The target was YhjD, with the sequence: MTRLSRIQLQMMEQAIFLPMVISILNRDLAHLKEHQPFKLNEPYIQLVTFTLKEAQKELYQLKQDLRKEKMKVQQIEHDEGFTTYLFVMDGYEEKHKYFNPRIRHRVEELLTYYFLHQEK

The starting nanobody, numbered sequentially along its chain, was: QVKLQQSGGGLVQPGGSLRLSCAASESVFDVNTVGWYRQAPGNQRELVATINSLDVTNYADSVKGRFTISRDNAKNTVYLQMNNLEPGDTAVYYCNLVENIPFLDPENYWGQGTQVTVSS

Modelled complex:
Amino acid sequence: MTRLSRIQLQMMEQAIFLPMVISILNRDLAHLKEHQPFKLNEPYIQLVTFTLKEAQKELYQLKQDLRKEKMKVQQIEHDEGFTTYLFVMDGYEEKHKYFNPRIRHRVEELLTYYFLHQEK
Amino acid sequence: QVKLQQSGGGLVQPGGSLRLSCAASESVFDVNTVGWYRQAPGNQRELVATINSLDVTNYADSVKGRFTISRDNAKNTVYLQMNNLEPGDTAVYYCNLVENIPFLDPENYWGQGTQVTVSS
């Protein structure tokens, strides 16, 4: 059971997944530049580059919002099946345990969203 | 791949201060957990401090209140400010970058080590 509002929980979860998206995009961009696996590579490099910039901008804003709301999230345990995060908010702590394949799914959804909802 | 270059150690009197630096070859510190570890001769390497992608910090009990970890993402650099140094702080200090993606194999990168010597 959680004492977090729906919006607070969404912010905490975004704080978990968005850094992972950015880390994956950084690796994918390096791979595209080094190996150039497509017939026309520049459009894919541009897509990943712009997606990375948008995700980084959102992480910056999220960090500001978390600070204003006195919210922190921190990984405290990890094994082959599960990862546990400590959600801290203004005098409260809650442990949230995630099934690792679910984390993968959420990161894929978020990355897909950024690819499909590009501005400009 | 990612290379971590350390600097800033040396010899200091008890009660003195030093600042260690760890510079990365790539822009990786804003989305990954970065840490400082130390190893004295004949001992195991021990955790000193960490900072995650959301600026949540953790410290070993032996250094709380004396050491501060910080990050400058524009310079791709993480710092350890060490104040009120004691002879027990004498060790080789290592910076560490951990990729925090639970559904992938972990990636660990280590700096080359920096000697800190506190002598009476």
């Amino acid at each position: 059971m959680t004492r977090l509002s729906r919006i607070q929980l969404q912010m905490m979860e975004q704080a978990i997944f968005l850094p992972m998206v950015i880390s994956i995009l950084n690796r994918d961009l390096a791979h595209l530049k080094e190996h150039q696996p497509f017939k026309l590579n520049e459009p894919y490099i541009q897509l990943v580059t712009f997606t990375l910039k948008e995700a980084q901008k959102e992480l910056y804003q999220l960090k500001q919002d978390l600070r204003k709301e006195k919210m922190k999230v921190q990984q405290i345990e990890h094994d082959e099946g599960f990862t546990t995060y400590l959600f801290v908010m203004d005098g409260y702590e809650e442990k949230h345990k995630y099934f690792n394949p679910r984390i993968r799914h959420r990161v894929e959804e978020l990355l897909t969203y950024y690819f499909l909802h590009q501005e400009k | 791949q990612v290379k971590l270059q350390q600097s800033g150690g040396g010899l200091v009197q008890p009660g003195g201060s030093l600042r260690l630096s760890c510079a990365a070859s790539e822009s990786v510190f804003d989305v990954n957990t970065v840490g400082w570890y130390r190893q004295a001769p004949g001992n195991q390497r021990e955790l000193v401090a960490t900072i995650n992608s959301l600026d949540v910090t953790n410290y070993a009990d032996s250094v709380k209140g004396r050491f501060t970890i910080s990050r400058d993402n524009a310079k791709n650099t993480v710092y350890l400010q060490m104040n009120n140094l004691e002879p027990g702080d004498t060790a080789v200090y290592y910076c560490n970058l951990v990729e925090n993606i639970p559904f992938l194999d972990p990636e660990n990168y280590w700096g080359q080590g920096t000697q800190v010597t506190v002598s009476s």

All structures and outcomes described here were predicted by computation, and none was measured.

The first round made the CDR1 change D30L, which left predicted affinity about the same. The aspartate had only grazed target L59 and K63. Leucine packed against target Q56 and L59, but binder D55 lost its salt bridge to target R67, so gain and loss may have cancelled. The starting design remained the parent sequence.

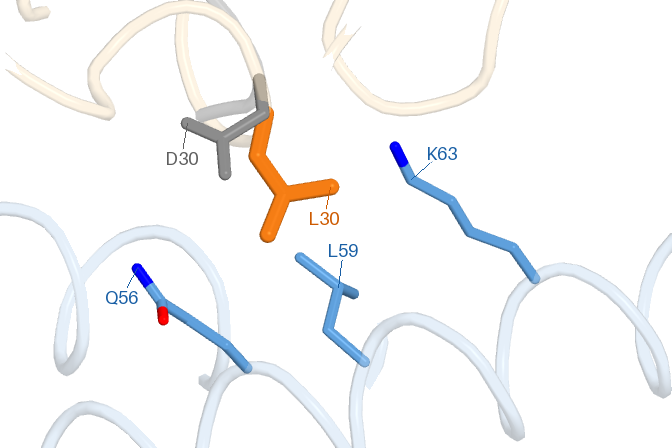
D30L beside target Q56, L59 and K63, with the old side chain in gray, the new one in orange and target residues in blue. These views use one predicted model apiece and draw its polar contacts as dashes; the discussion ignores those that don't recur across predictions.

Round 2 combined S27L in CDR1 with E107R in CDR3, and predicted affinity increased. Leucine, like the serine before it, only brushed target N26. The glutamate had made no persistent contact, whereas arginine lay against target R27 despite their like charges. Binder P102 also gained contact with target N100. Neither change could be credited alone, and both entered the parent sequence.

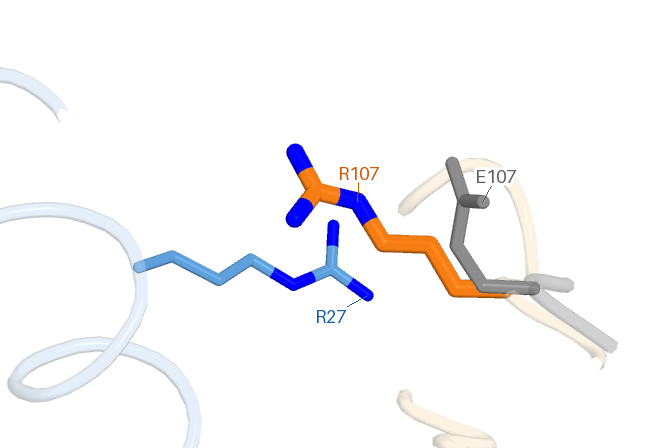
E107R with target R27.

F103L and R107E, both in CDR3, came next and were strongly disfavored by the calculation. The phenylalanine had rested against target I24, I103, R104 and V107, but leucine reached only R104 and V107. The restored glutamate hardly met target R27, and hydrogen bonds to target Q74 and Q75 disappeared elsewhere. A smaller side chain plausibly underfilled this largely hydrophobic site, although the pair did not isolate that effect. Both changes were discarded.

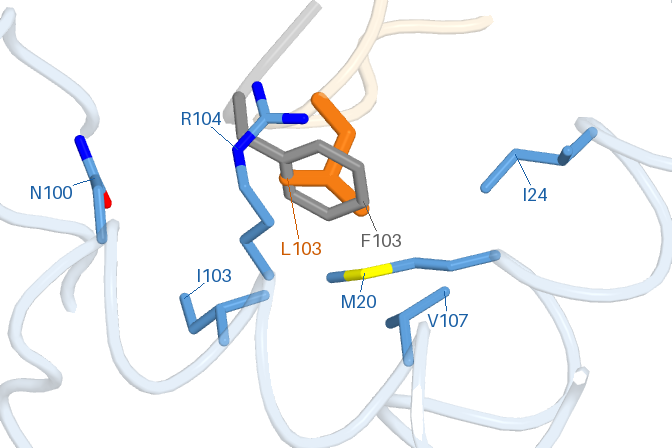
F103L among target M20, I24, N100, I103, R104 and V107.

With N58Y in CDR2, predicted affinity decreased. The asparagine had hydrogen-bonded to target Q74, while tyrosine found no lasting partner. CDR3 also loosened, with binder N100 losing target Q75 and binder P102 losing target T83 and N100. The bulky ring may have disturbed the fit beyond its own position, and the parent sequence kept N58.

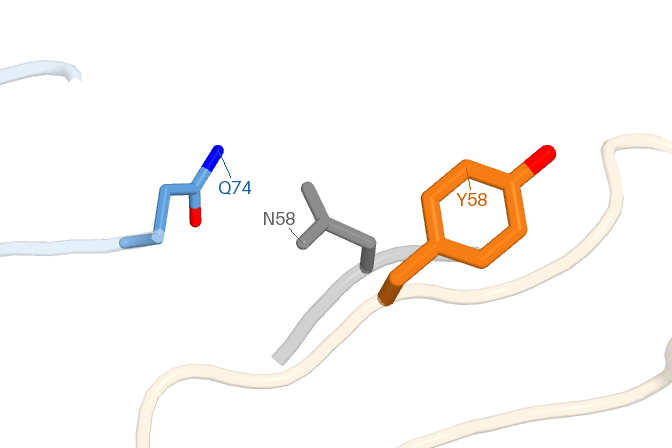
N58Y near target Q74.

Round 5 paired L27R with D30A in CDR1, and the calculation disfavored the result. Position 27 still only skimmed target N26, and alanine, like aspartate, lay at the fringe of target L59 and K63. Farther away, binder N100 lost its bond to target Q75 and binder P102 lost contact with target N100. The faint local contacts did not explain the decrease, and neither change was kept.

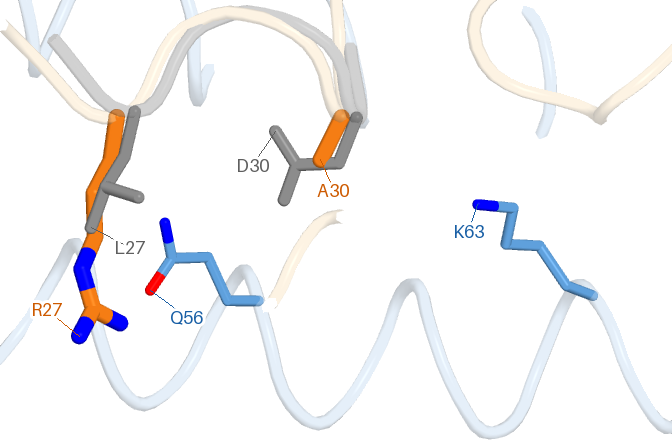
D30A and L27R, with target Q56 and K63.

The adjacent CDR3 changes N100G and I101P made little difference to predicted affinity. Glycine gave up the hydrogen bond to target Q75, while proline preserved the isoleucine's packing against target M20 and I24. Binder E99 and L104 gained backbone hydrogen bonds involving target R27, but binder P102 lost target T83, N100 and I103. The loop appeared to exchange one set of contacts for a comparable one, and the parent sequence stood.

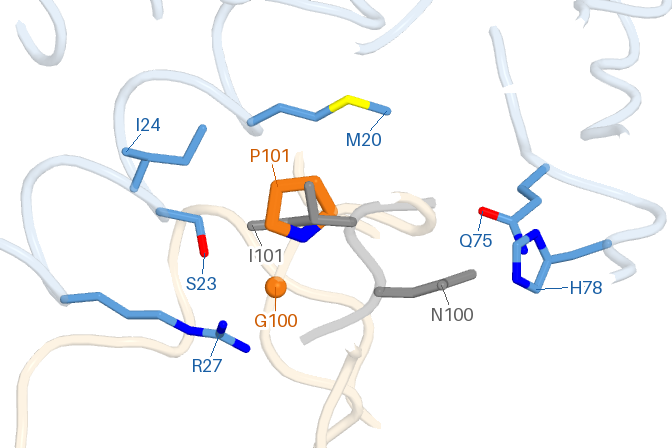
I101P and N100G, with target M20, S23, I24, R27, Q75 and H78.

Round 7 tested N100G alone, and predicted affinity held level. Glycine made no stable contact, so the bond to target Q75 was gone, as was the contact of binder P102 with target N100. That hydrogen bond evidently contributed little, as is common for polar groups that water can satisfy equally well. The change was not adopted.

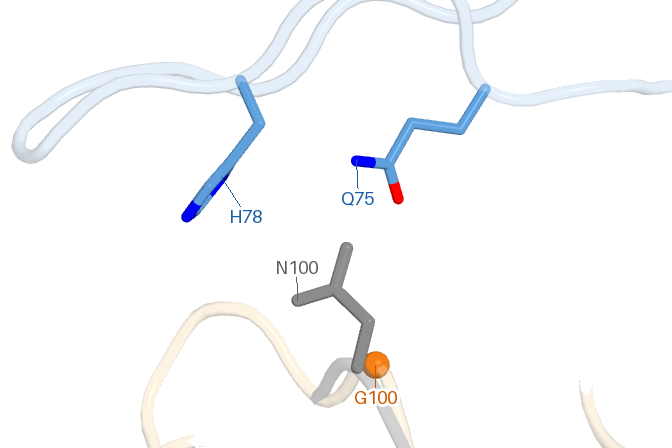
N100G near target Q75 and H78.

V31I in CDR1 together with N100D in CDR3 was neither favored nor disfavored by the calculation. The larger isoleucine retained the valine's contacts with target P19 and I22 and added S23, while aspartate only grazed target Q75 and H78. CDR2 gained contact with target K72 but lost packing on target A15 and P19 and the bond from binder N58 to target Q74. The added packing brought no net benefit, and the pair was set aside.

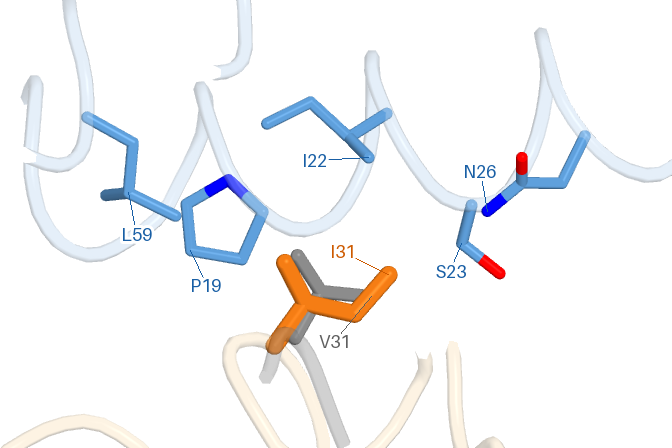
V31I with target P19, I22, S23, N26 and L59.

Round 9 introduced L54Q in CDR2 and D105L in CDR3, and predicted affinity decreased sharply. Binder L54 had nestled among target A15, K63, L66 and V73. Glutamine replaced that packing with a hydrogen bond to the target V73 backbone, which binder N52 no longer bonded, and neighboring binder S53 and V56 lost contacts too. Position 105 remained marginal to target R27. Placing a polar amide in a hydrophobic site was the likelier cause, though it was not tested alone. Both changes were dropped.

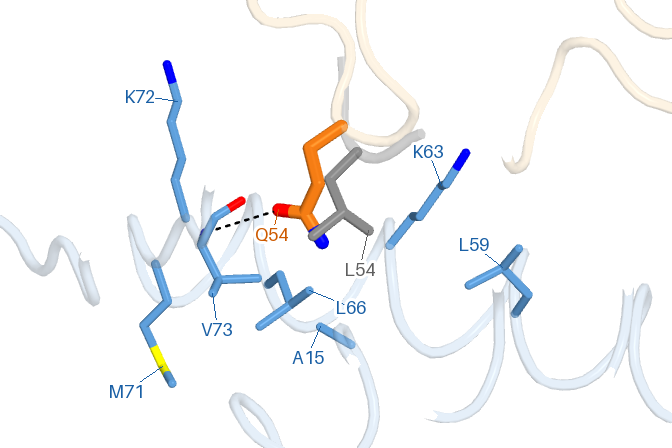
L54Q among target A15, L59, K63, L66, M71, K72 and V73.

The CDR3 pair N100R and L104Q followed, and the calculation strongly disfavored it. In the parent sequence, N100 had bonded to target Q75 and L104 had lightly touched target I24 and R27. The variant could not be placed reliably on the target, so no new contacts could explain the result. Since glycine and aspartate had been tolerated at 100, the arginine's bulk or charge, or the added polarity at 104, seemed more likely causes than the missing bond. Neither change was retained.

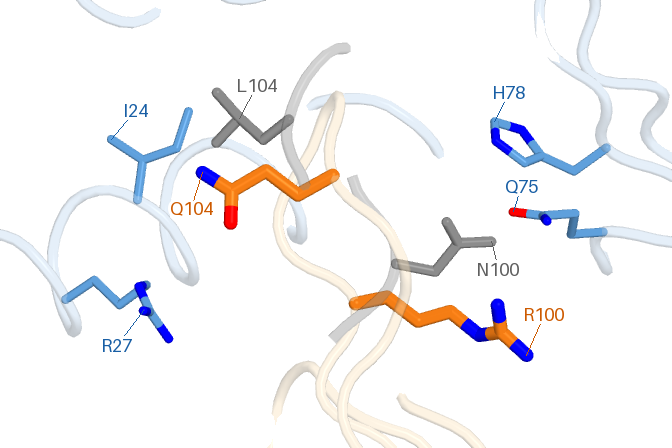
N100R and L104Q, with target I24, R27, Q75 and H78.

Round 11 made the single CDR2 change S53H, and predicted affinity increased. Histidine preserved the serine's packing against target P19 and its backbone hydrogen bond with target K63, and added a hydrogen bond to the backbone of target A15. Binder L54 exchanged contact with target A15 for K72. The longer side chain probably helped by reaching a backbone group that serine could not. H53 joined the parent sequence.

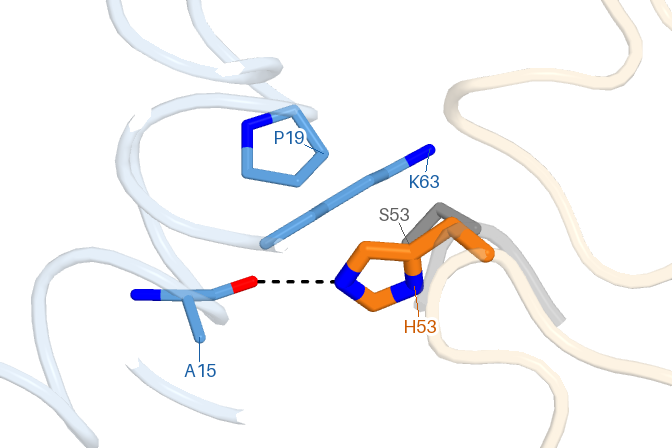
S53H with target A15, P19 and K63.

Predicted affinity was essentially unchanged by N100T in CDR3. Threonine lost the hydrogen bond to target Q75 and only brushed that residue and target M20. Elsewhere, binder D55 formed a salt bridge with target R67, and binder E99 packed against target S23. The position again tolerated a small side chain, and the parent sequence kept N100.

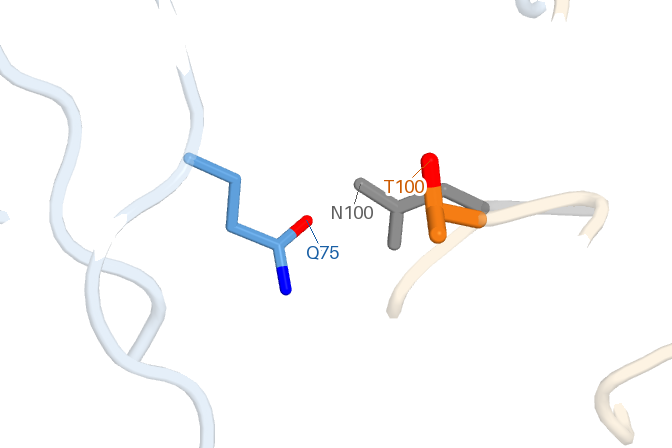
N100T near target Q75.

Round 13 made the reversion R107E alone, with no appreciable effect on predicted affinity. Glutamate lay against target R27 as arginine had, and removing the like-charge pairing brought no advantage. This indifference suggested that S27L had mattered more in round 2 and that F103L had caused most of the loss in round 3, although the background now included H53. R107 stayed.

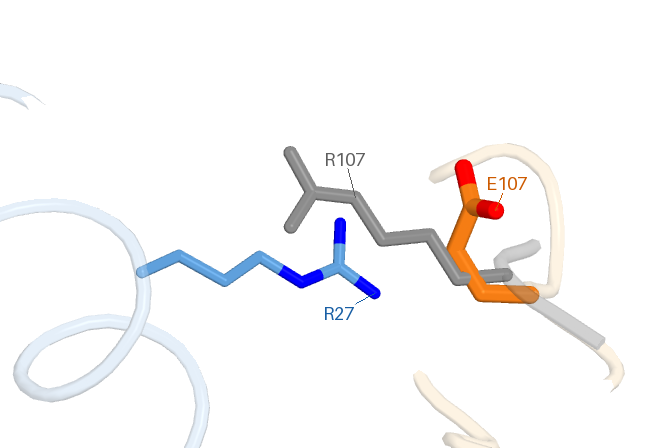
R107E with target R27.

F29L in CDR1 combined with V56Y in CDR2 was favored by the calculation. Neither residue at 29 made sustained contact with the target. Valine at 56 had packed against target K72 and Q74, and tyrosine extended across these strand residues to target L86 and V88. Binder N52 replaced N58 as the hydrogen-bond partner of target Q74, and binder D55 gained a backbone bond with target K72. The ring's wider hydrophobic coverage was the likely benefit, though an indirect effect of L29 remained possible. Both changes were carried forward.

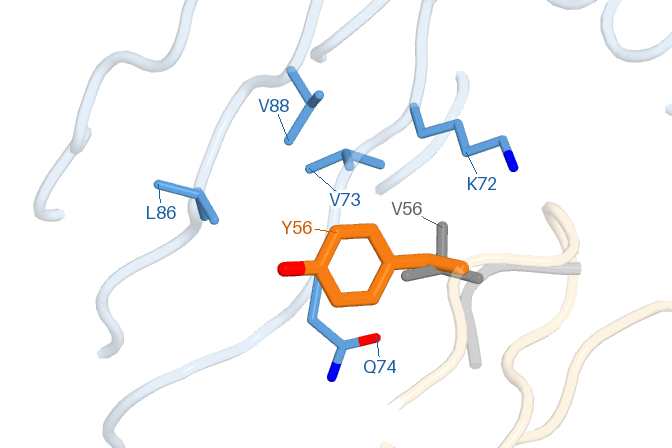
V56Y with target K72, V73, Q74, L86 and V88.

When round 15 paired L54T in CDR2 with P102I in CDR3, predicted affinity decreased. The nanobody shifted on the target. Threonine kept target V73, met Q74 and bonded to the Q75 backbone, but lost the leucine's packing on target K63, L66 and K72. Isoleucine kept target M20 while exchanging T83 and I103 for I24, R104 and V107. Binder N52 also traded its bonds to target V73 and Q74 for one to Q75. Either a polar residue at 54 or the loss of proline's rigidity could have unsettled the fit, and both changes were rejected.

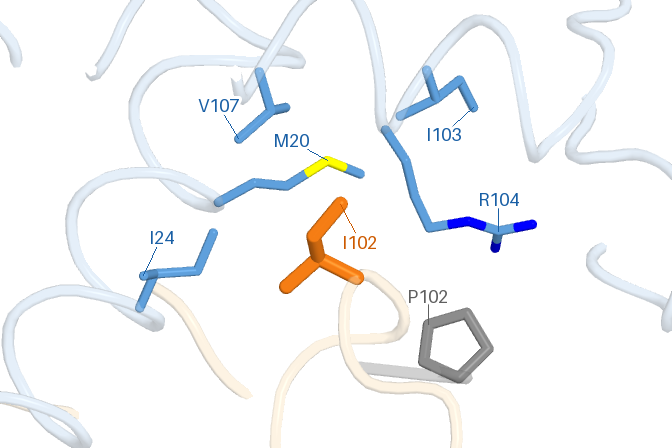
P102I with target M20, I24, I103, R104 and V107, the old binder overlaid on the new pose.

N58D in CDR2 and L104M in CDR3 left predicted affinity much as it was. Binder N58 by now only grazed target Q74, and aspartate made no regular contact. Methionine kept the leucine's packing against target I24 and also reached R27. Both positions appeared to accept similar side chains, and the parent sequence was retained.

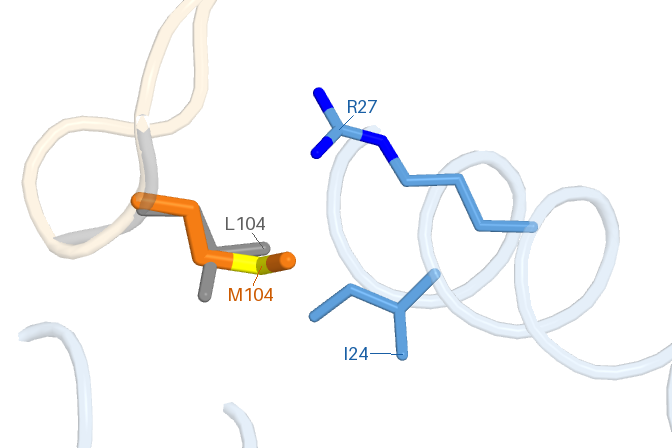
L104M with target I24 and R27.

The best design was that of round 14, carrying S27L, F29L, S53H, V56Y and E107R. Its modelled interface was confident, and its predicted affinity was far higher than at the start. Its sequence was: QVKLQQSGGGLVQPGGSLRLSCAASELVLDVNTVGWYRQAPGNQRELVATINHLDYTNYADSVKGRFTISRDNAKNTVYLQMNNLEPGDTAVYYCNLVENIPFLDPRNYWGQGTQVTVSS

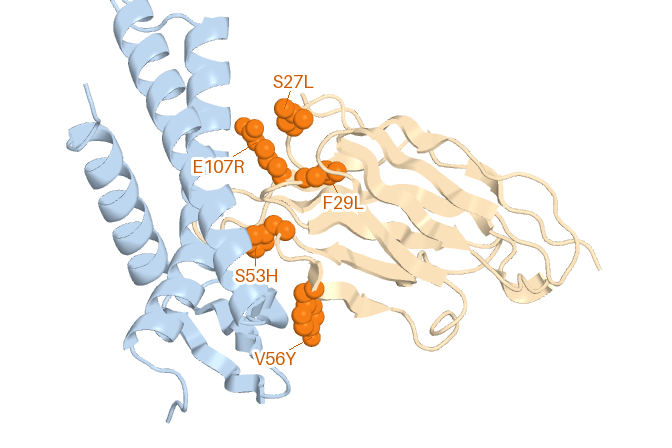
The whole final complex, with the target in pale blue, the binder in pale orange and side chains that differ from the start as orange spheres.

The predictions favored a binder that gripped YhjD mainly through CDR2 and CDR3. In CDR2, this meant histidine at 53 to reach the target A15 backbone, hydrophobic leucine at 54 against target K63, L66 and V73, and tyrosine at 56 to cover target L86 and V88, with binder N52 bonding to target V73 and Q74. In CDR3, it meant a large aromatic at 103 against target I24, I103, R104 and V107, proline at 102 beside target M20, and a nonpolar residue at 104, with binder E99 forming a salt bridge to target R27. In CDR1, valine or isoleucine at 31 covered target P19 and I22, and leucine at 27 was worth keeping, although its contacts did not show why.

Binder position 100 accepted several small residues, and 107 accepted either charge. The predictions argued against tyrosine at 58 and, on the evidence of paired changes, against polar residues at 54, a smaller side chain at 103, and arginine at 100 together with glutamine at 104.